# Designing a minibinder against a BsuPI domain protein

The target is an intracellular proteinase inhibitor BsuPI domain-containing protein from unclassified Gemmatimonadaceae. The sequence used here may represent one domain of it.

Target sequence: MNGRVSFVLMTIAVLAFACTRSRTIESSSTNKSAHKKGTAVASALDVRVDDGVHFQLHVMNDGDRKVELNFENGMTHDIAVLDERGRQVWRWSDGRLFTAAYQNKVLRTHDTLSFNESWKDPAPGRYVAVARLVSQNFPQEQRVAFAVR

Starting minibinder, 69 residues: MKTLRGLTEEQVKKFLKFLNEYAAKYGVKVIAEILPDKRLLVEVWDKDDNKYEFYAYFNEKGEVKTSPV

In silico complex, binder last:
């Protein structure tokens, strides 16, 4: 029948523990893996450790109609890194200033939007990346474990 | 707002005012970063996603001025 991806994705989430090439499960397991109604937007976070740490948050319109992503200000996304104790050791928005203007981005069906950011000179350790799309109408959050040698 | 990487609250307010006015005037997306060496980097994205940059600084009167990268 319709291979219900919800449970399979959770099993695959164990494999996403493989740090440098982790594929995330869909971020909002409560909404996106099991539900088609009301939610057309999905996301994935890729983390690559190679001369620093590189984050790529992908946001996809998996629905059959265009959507408009709404943002209250210029901060459309953010990325935080937590250590093994859950403490924030880095945040992309720290030291940045964003404009107040409301932002909108149309995402056509099957289009993607990507955000690429880097953490320079990370200390060795084990971490969790927490990437967010800071959308008022389609918020997304993805978590990926990774390690720096 | 609190002090951000050595800028006072007043400096942050003035810089934000500059950034918002710049973004509105040219219809662009603007993100700024206070660099570790305290230079103010302004990154600009036009409607076609072309990016350009410049530095900002405070003159002796506390006014925001710009300079090339």

The site centres on a target loop running from Trp92 to Tyr102. Beside it lie Gly74 and Thr76, also in a loop, and the strand residues His77, Gln103, Lys105, Leu113 and Phe115. At the start, the binder's first helix rests against target Leu97 and Thr99, while its first strand forms backbone hydrogen bonds with target Gly95 and Leu97.

All structures and binding outcomes here are computational predictions, and none has been measured. Each round alters the baseline, meaning the best design so far, and is compared with it. Changes are always in the binder, and residues numbered 74 or above always belong to the target.

## Round 1: p.Ala23Ile

Binder Ala23, in the first helix, only grazes target Thr99. With isoleucine here, the design is predicted to bind much more weakly.

Ile23 packs against Thr99, but the binder shifts. Its Ile34 and Leu40 gain contact with target Leu97, while Leu4 loses that contact and Asn20 loses its hydrogen bond to the backbone of Ala100. A rigid, β-branched side chain may be hard to fit here without displacing the helix. Ala23 stays.

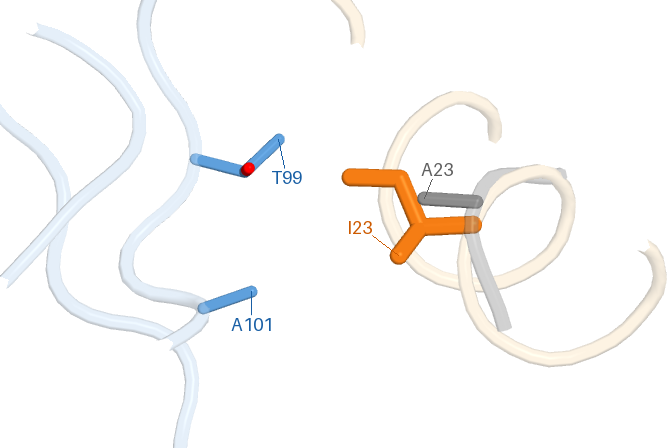
The p.Ala23Ile change near target Thr99 and Ala101, with the old binder laid onto the new pose, the old side chain gray, the new one orange and target residues blue. Here and below, any dashes link polar atoms that lie close in one sampled model; some don't hold up in repeat predictions, and the text doesn't count them.

## Round 2: p.Glu33Asp

Glu33, on the binder's first strand, packs against target Arg96 and forms a salt bridge with it. Aspartate keeps the charge on a side chain one carbon shorter.

Predicted binding is much weaker, and the binder can no longer be placed reliably on the target. Aspartate may fall short of Arg96, and it is also less suited to strands than glutamate. The change is dropped.

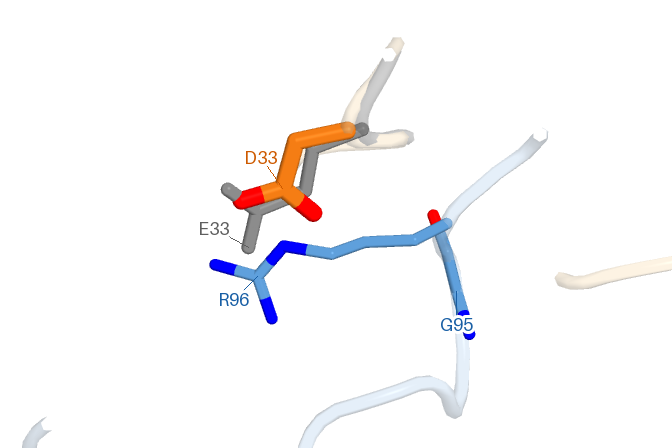
The p.Glu33Asp variant laid onto the earlier pose, beside target Gly95 and Arg96.

## Round 3: p.Gly27Asn

Gly27 lies in the binder loop between the first helix and first strand, with no consistent target contact. The asparagine variant is predicted to bind more tightly and becomes the baseline.

Asn27 makes no consistent contact either, so the interface does not explain the gain. Asparagine can adopt some of the turn conformations typical of glycine while being less flexible, which might steady the loop.

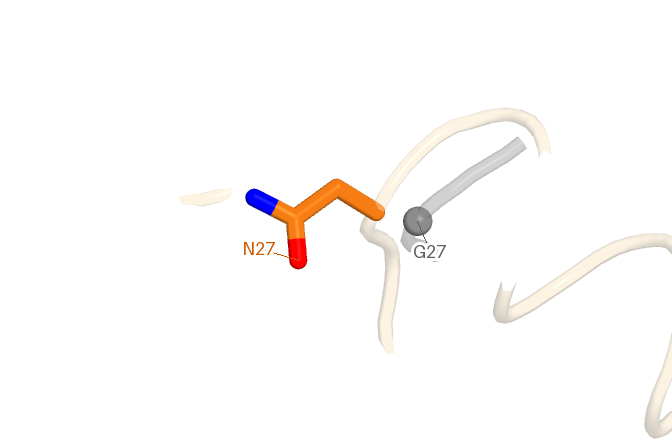
The p.Gly27Asn change, with no target residue close enough to draw.

## Round 4: p.Phe15Met/p.Leu16Ala

Both Phe15 and Leu16 pack against target Leu97 from the binder's first helix. Replacing them with methionine and alanine leaves predicted binding about the same.

Met15 keeps the contact, whereas Ala16 hardly reaches Leu97. Binder Val30 gains a backbone hydrogen bond with Thr99, Ile34 meets Gly95, and Leu40 meets Leu97. Meanwhile Asn20 stops packing on Thr99, and Lys29 loses a hydrogen bond to Thr76. These gains and losses may cancel, and the baseline stands.

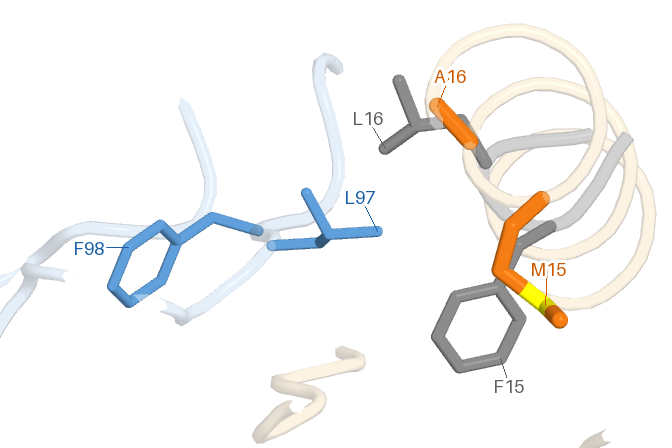
The p.Phe15Met/p.Leu16Ala changes beside target Leu97 and Phe98.

## Round 5: p.Leu4Phe

In the baseline, Leu4 of the binder's N-terminal loop just brushes target Leu97. Phenylalanine in its place is predicted to bind about equally well.

The ring packs on both Gly95 and Leu97, but binder Leu19 loses its contact with Leu97. The extra bulk seems to redistribute the packing without improving it, and the change is not kept.

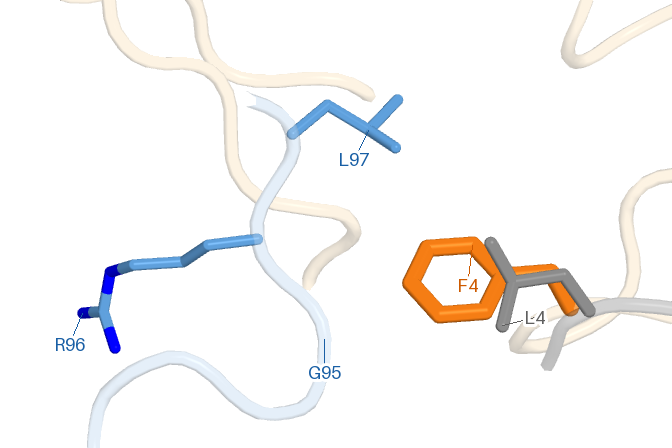
The p.Leu4Phe change next to target Gly95, Arg96 and Leu97.

## Round 6: p.Asp49Phe

Asp49, on the binder's third strand, forms a salt bridge with target Lys105. Putting phenylalanine here is predicted to make binding much weaker.

Phe49 packs against Thr76, Lys105, Leu113 and Phe115, and binder Lys29 gains packing on Gly74, Thr76 and Gln103. The interface is broader, yet Lys105 has lost its acidic partner and now has a nonpolar ring beside it. That cost probably outweighs the added packing, so Asp49 remains.

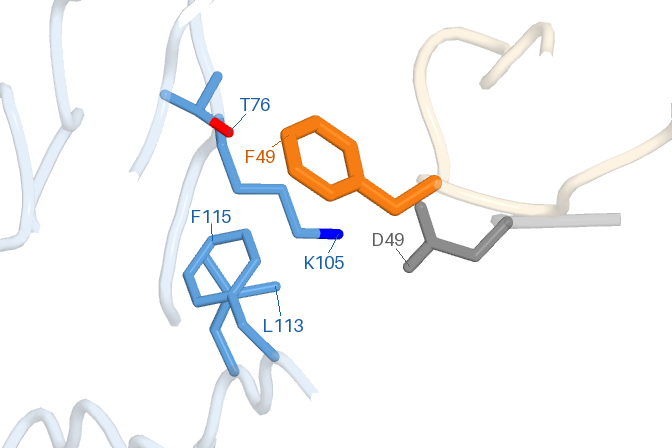
The p.Asp49Phe change among target Thr76, Lys105, Leu113 and Phe115.

## Round 7: p.Ile31Met/p.Glu33Trp

On the binder's first strand, Ile31 packs against target Arg96 and Phe98, and Glu33 pairs with Arg96. With methionine and tryptophan at these positions, the design is predicted to bind more weakly.

Met31 contacts Trp92 and Phe98, while Trp33 lies against Arg96 but cannot form a salt bridge. Binder Ile34 and Leu40 gain packing, but Phe15 leaves Leu97 and the Asp49 salt bridge to Lys105 disappears. The lost charge pairs are a plausible cause, although the two changes cannot be judged separately. Neither is kept.

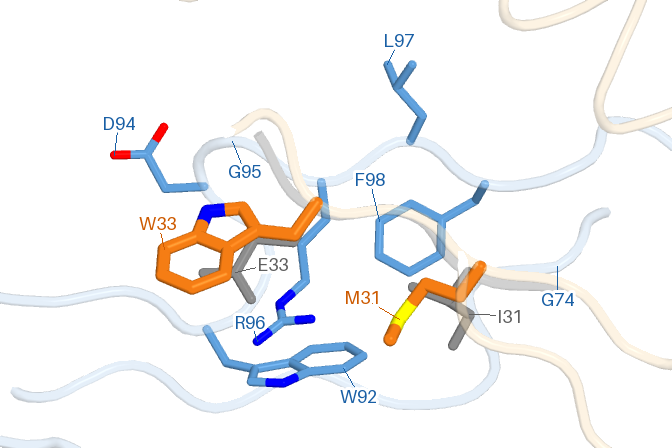
The p.Ile31Met/p.Glu33Trp changes near target Trp92, Arg96 and Phe98.

## Round 8: p.Leu4Asn/p.Ala32Pro

Binder Leu4 lightly touches target Leu97, and Ala32, on the first strand, hydrogen bonds to that residue backbone to backbone. The asparagine and proline variant is predicted to bind much more weakly.

No reliable binding arrangement emerges. Proline lacks a backbone NH and tends to disrupt strands, making it the likelier cause, though Asn4 may contribute. Both changes are discarded.

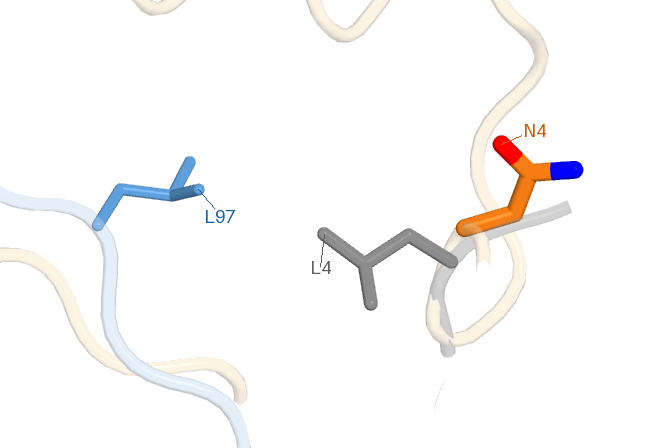
The p.Leu4Asn change near target Leu97, with the variant laid onto the earlier pose.

## Round 9: p.Leu4Tyr

Binder Leu4, with its glancing contact on target Leu97, now becomes tyrosine. This design is predicted to bind much more tightly and takes over as the baseline.

Tyr4 packs on Gly95 and hydrogen bonds to its backbone. Glycine has no side chain, which leaves its backbone accessible to a ring and a polar partner. Phenylalanine also reached Gly95 in round 5 but brought no gain, so the tyrosine hydroxyl probably makes the difference.

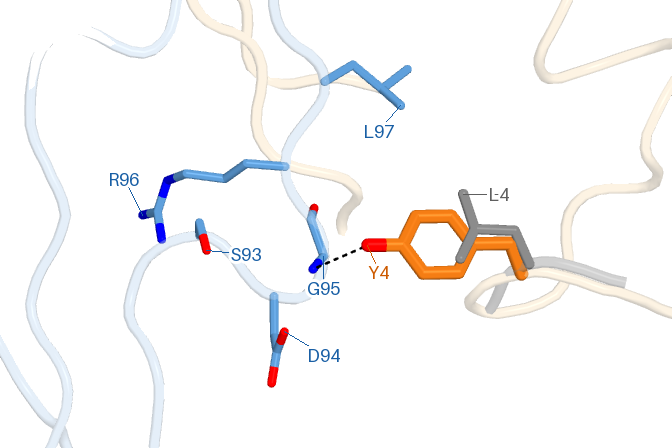
The p.Leu4Tyr change beside the target loop from Ser93 to Leu97.

## Round 10: p.Lys29Gln

Lys29, on the binder's first strand, hydrogen bonds to target Thr76. Changing it to glutamine makes no appreciable difference to predicted binding.

Gln29 hydrogen bonds to both Thr76 and Lys105. A positive charge therefore seems unnecessary here, and the added bond may be worth little if it merely replaces one to water. The baseline keeps lysine.

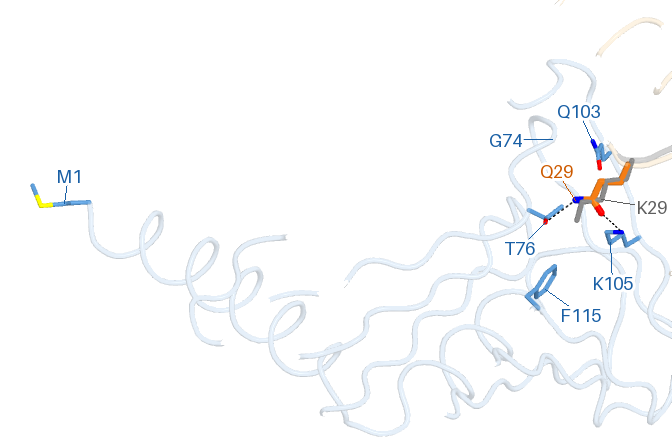
The p.Lys29Gln change near target Thr76, Gln103 and Lys105.

## Round 11: p.Asn20Lys

From the binder's first helix, Asn20 packs on target Thr99 and hydrogen bonds to the backbone of Ala100. Lysine at this position is predicted to bind much more weakly.

Lys20 scarcely touches Thr99, and the hydrogen bond is gone. Asparagine's short amide can both donate and accept hydrogen bonds, and it probably fits the target backbone in a way that a long, charged chain cannot. Asn20 is retained.

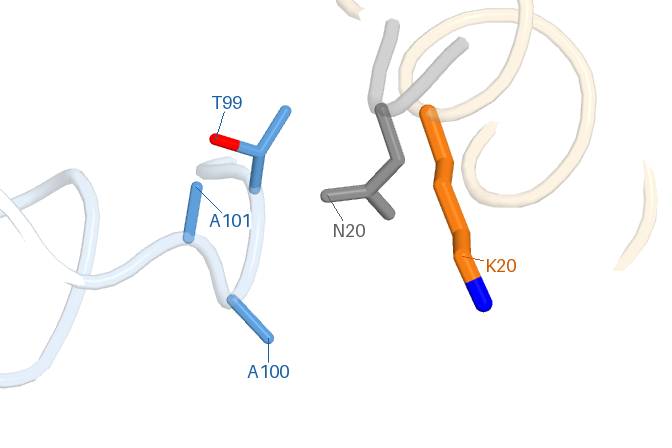
The p.Asn20Lys change beside target Thr99, Ala100 and Ala101.

## Round 12: p.Ile34Thr/p.Leu40Ile

Binder Ile34, on the first strand, forms a backbone hydrogen bond with target Gly95 and packs on Gly95 and Leu97. Leu40, on the second strand, also packs on Leu97. With threonine and isoleucine, respectively, predicted binding is essentially unchanged.

Both positions keep their contacts, and Thr34 adds a hydrogen bond to the Gly95 backbone. However, binder Tyr4 loses its bond and packing there, and Arg5 also leaves Gly95. The target glycine appears simply to have traded partners, and the pair is not carried forward.

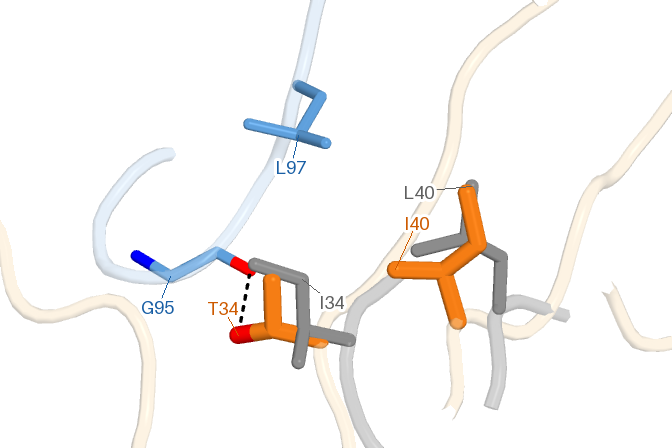
The p.Ile34Thr/p.Leu40Ile changes around target Gly95 and Leu97.

## Round 13: p.Phe15Pro/p.Lys29Gly

Binder Phe15 packs on target Leu97, and Lys29 hydrogen bonds to Thr76. Substituting proline and glycine gives a design predicted to bind much more weakly.

Pro15 makes only marginal contact with Leu97, and Gly29 has no consistent partner. The binder shifts, pulling Tyr4 and Arg5 away from Gly95. Proline in a helix and glycine in a strand can each unsettle a fold, so either or both may be responsible. The baseline is unchanged.

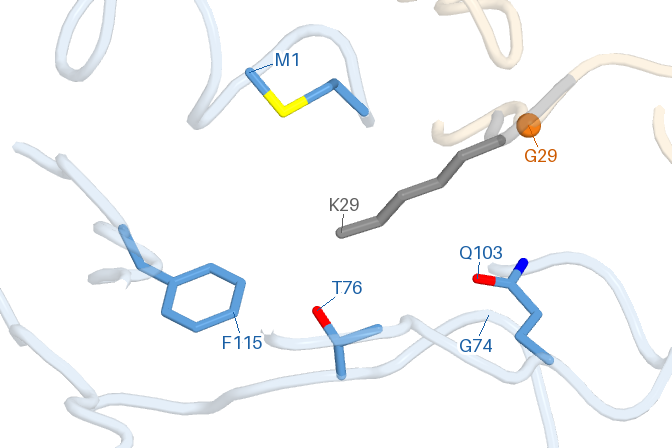
The p.Lys29Gly change near target Gly74, Thr76 and Gln103.

## Round 14: p.Ala23Lys/p.Ser67Glu

Binder Ala23 skims target Thr99, while Ser67, on the fourth strand, has no consistent target contact. With lysine and glutamate, the design is predicted to bind more tightly, and both changes enter the baseline.

Lys23 packs along Thr99, Ala101 and Gln103 and hydrogen bonds to Gln103. Unlike the isoleucine of round 1, lysine is flexible and has a polar tip, which may let it follow this surface without displacing the helix. Glu67 still makes no consistent contact, but the pairing prevents crediting Lys23 alone.

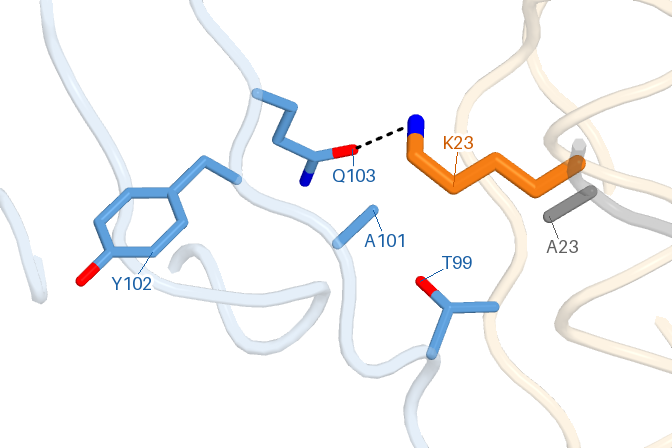
The p.Ala23Lys change beside target Thr99, Ala101, Tyr102 and Gln103.

## Round 15: p.Ile31Val

In the current baseline, binder Ile31 packs against target Trp92 and Phe98. Trimming it to valine leaves predicted binding at about the same level.

Val31 touches the same aromatic residues. It is also nonpolar, β-branched and well suited to strands, so the missing carbon appears dispensable. With no gain, Ile31 stays.

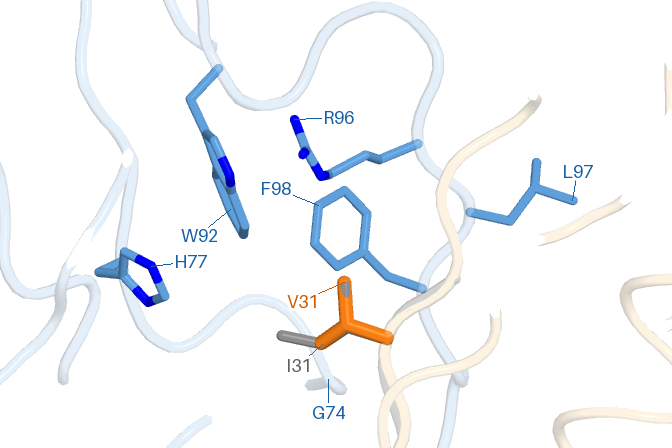
The p.Ile31Val change against target Trp92 and Phe98.

## Round 16: p.Arg5Asp/p.Asn50Thr

Arg5, in the binder's N-terminal loop, packs on target Gly95, while Asn50, on the third strand, has no consistent contact. The aspartate and threonine variant is predicted to bind much more weakly.

The binder docks differently, with Asp5 packing on and hydrogen bonding to Thr99, and Thr50 still without a steady partner. An acidic residue may be disfavored in the original position near target Asp94, though an effect of Thr50 on the fold cannot be excluded. Neither change is adopted.

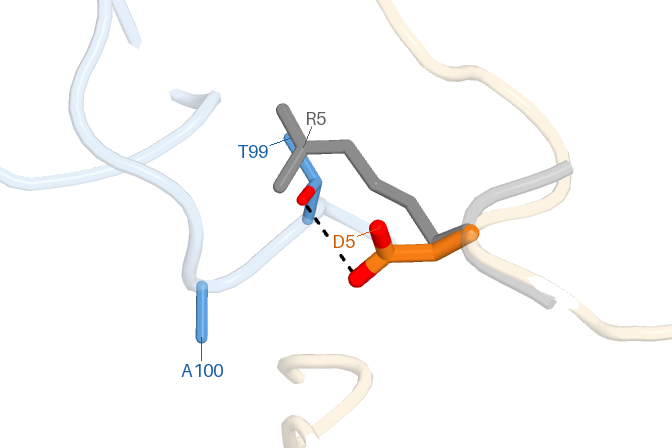
The p.Arg5Asp change near target Thr99 and Ala100, with the old binder laid onto the new pose.

## Round 17: p.Ile31Phe

Binder Ile31, resting on target Trp92 and Phe98, is now enlarged to phenylalanine. Predicted binding becomes much weaker.

Phe31 keeps both partners and also reaches His77, but the binder moves. Since valine is tolerated and methionine appeared only in a pair predicted to bind more weakly, the likely reading is that this spot has little spare room, especially for a rigid ring. The change is not kept.

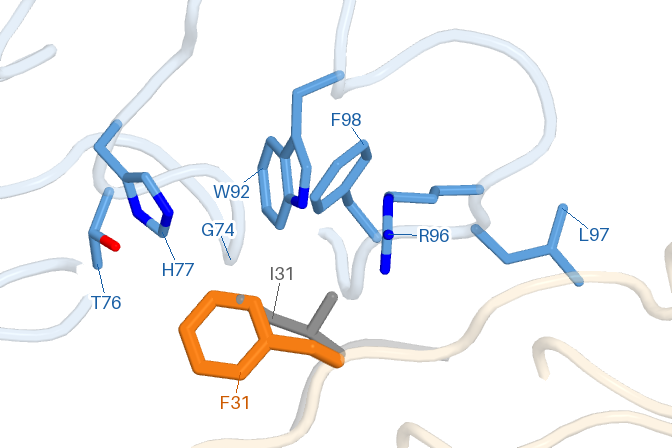
The p.Ile31Phe change among target His77, Trp92 and Phe98.

## What the target wants from a binder

The best design is the baseline from round 14, carrying p.Leu4Tyr/p.Ala23Lys/p.Gly27Asn/p.Ser67Glu. It is predicted to bind much more tightly than the starting design, and its interface is modelled with confidence.

Final sequence: MKTYRGLTEEQVKKFLKFLNEYKAKYNVKVIAEILPDKRLLVEVWDKDDNKYEFYAYFNEKGEVKTEPV

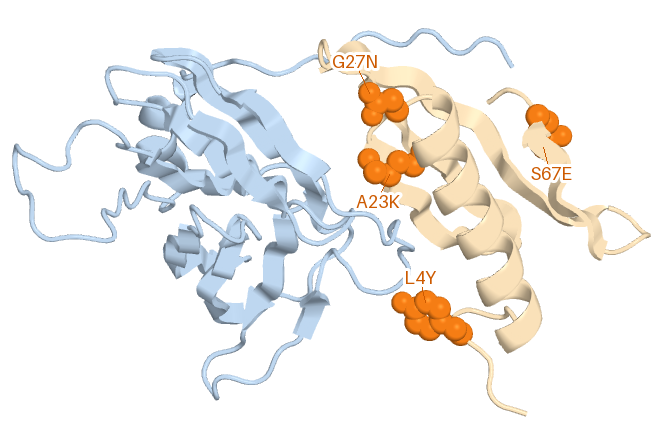
The final complex, with the target pale blue, the binder pale orange and the side chains that differ from the start as orange spheres.

The predictions favor a binder whose first strand pairs with the target loop, with the backbones of Ala32 and Ile34 bonding to target Leu97 and Gly95. Binder Leu16, Leu19, Ile34 and Leu40 form a nonpolar surface around Leu97 that tolerates some variation. Position 31 suits a compact, branched side chain, isoleucine or valine, against Trp92 and Phe98.

Around this core, the predictions favor well-placed polar groups: tyrosine at binder position 4 for the Gly95 backbone, asparagine at 20 for the Ala100 backbone, glutamate at 33 for Arg96 and aspartate at 49 for Lys105. Lysine at 23 reaches Gln103, although its benefit is seen only together with Glu67. Position 29 accepts lysine or glutamine beside Thr76, and asparagine at 27 helps without a steady target contact.

They disfavor isoleucine at 23, lysine at 20, phenylalanine at 31 or 49, and shortening the acidic side chain at 33. On the less certain evidence of paired changes, they also argue against proline in the contacting helix or strand, glycine at 29, tryptophan at 33 and aspartate at 5. Added contacts tend to help only when the binder holds its position and keeps its existing hydrogen bonds and salt bridges.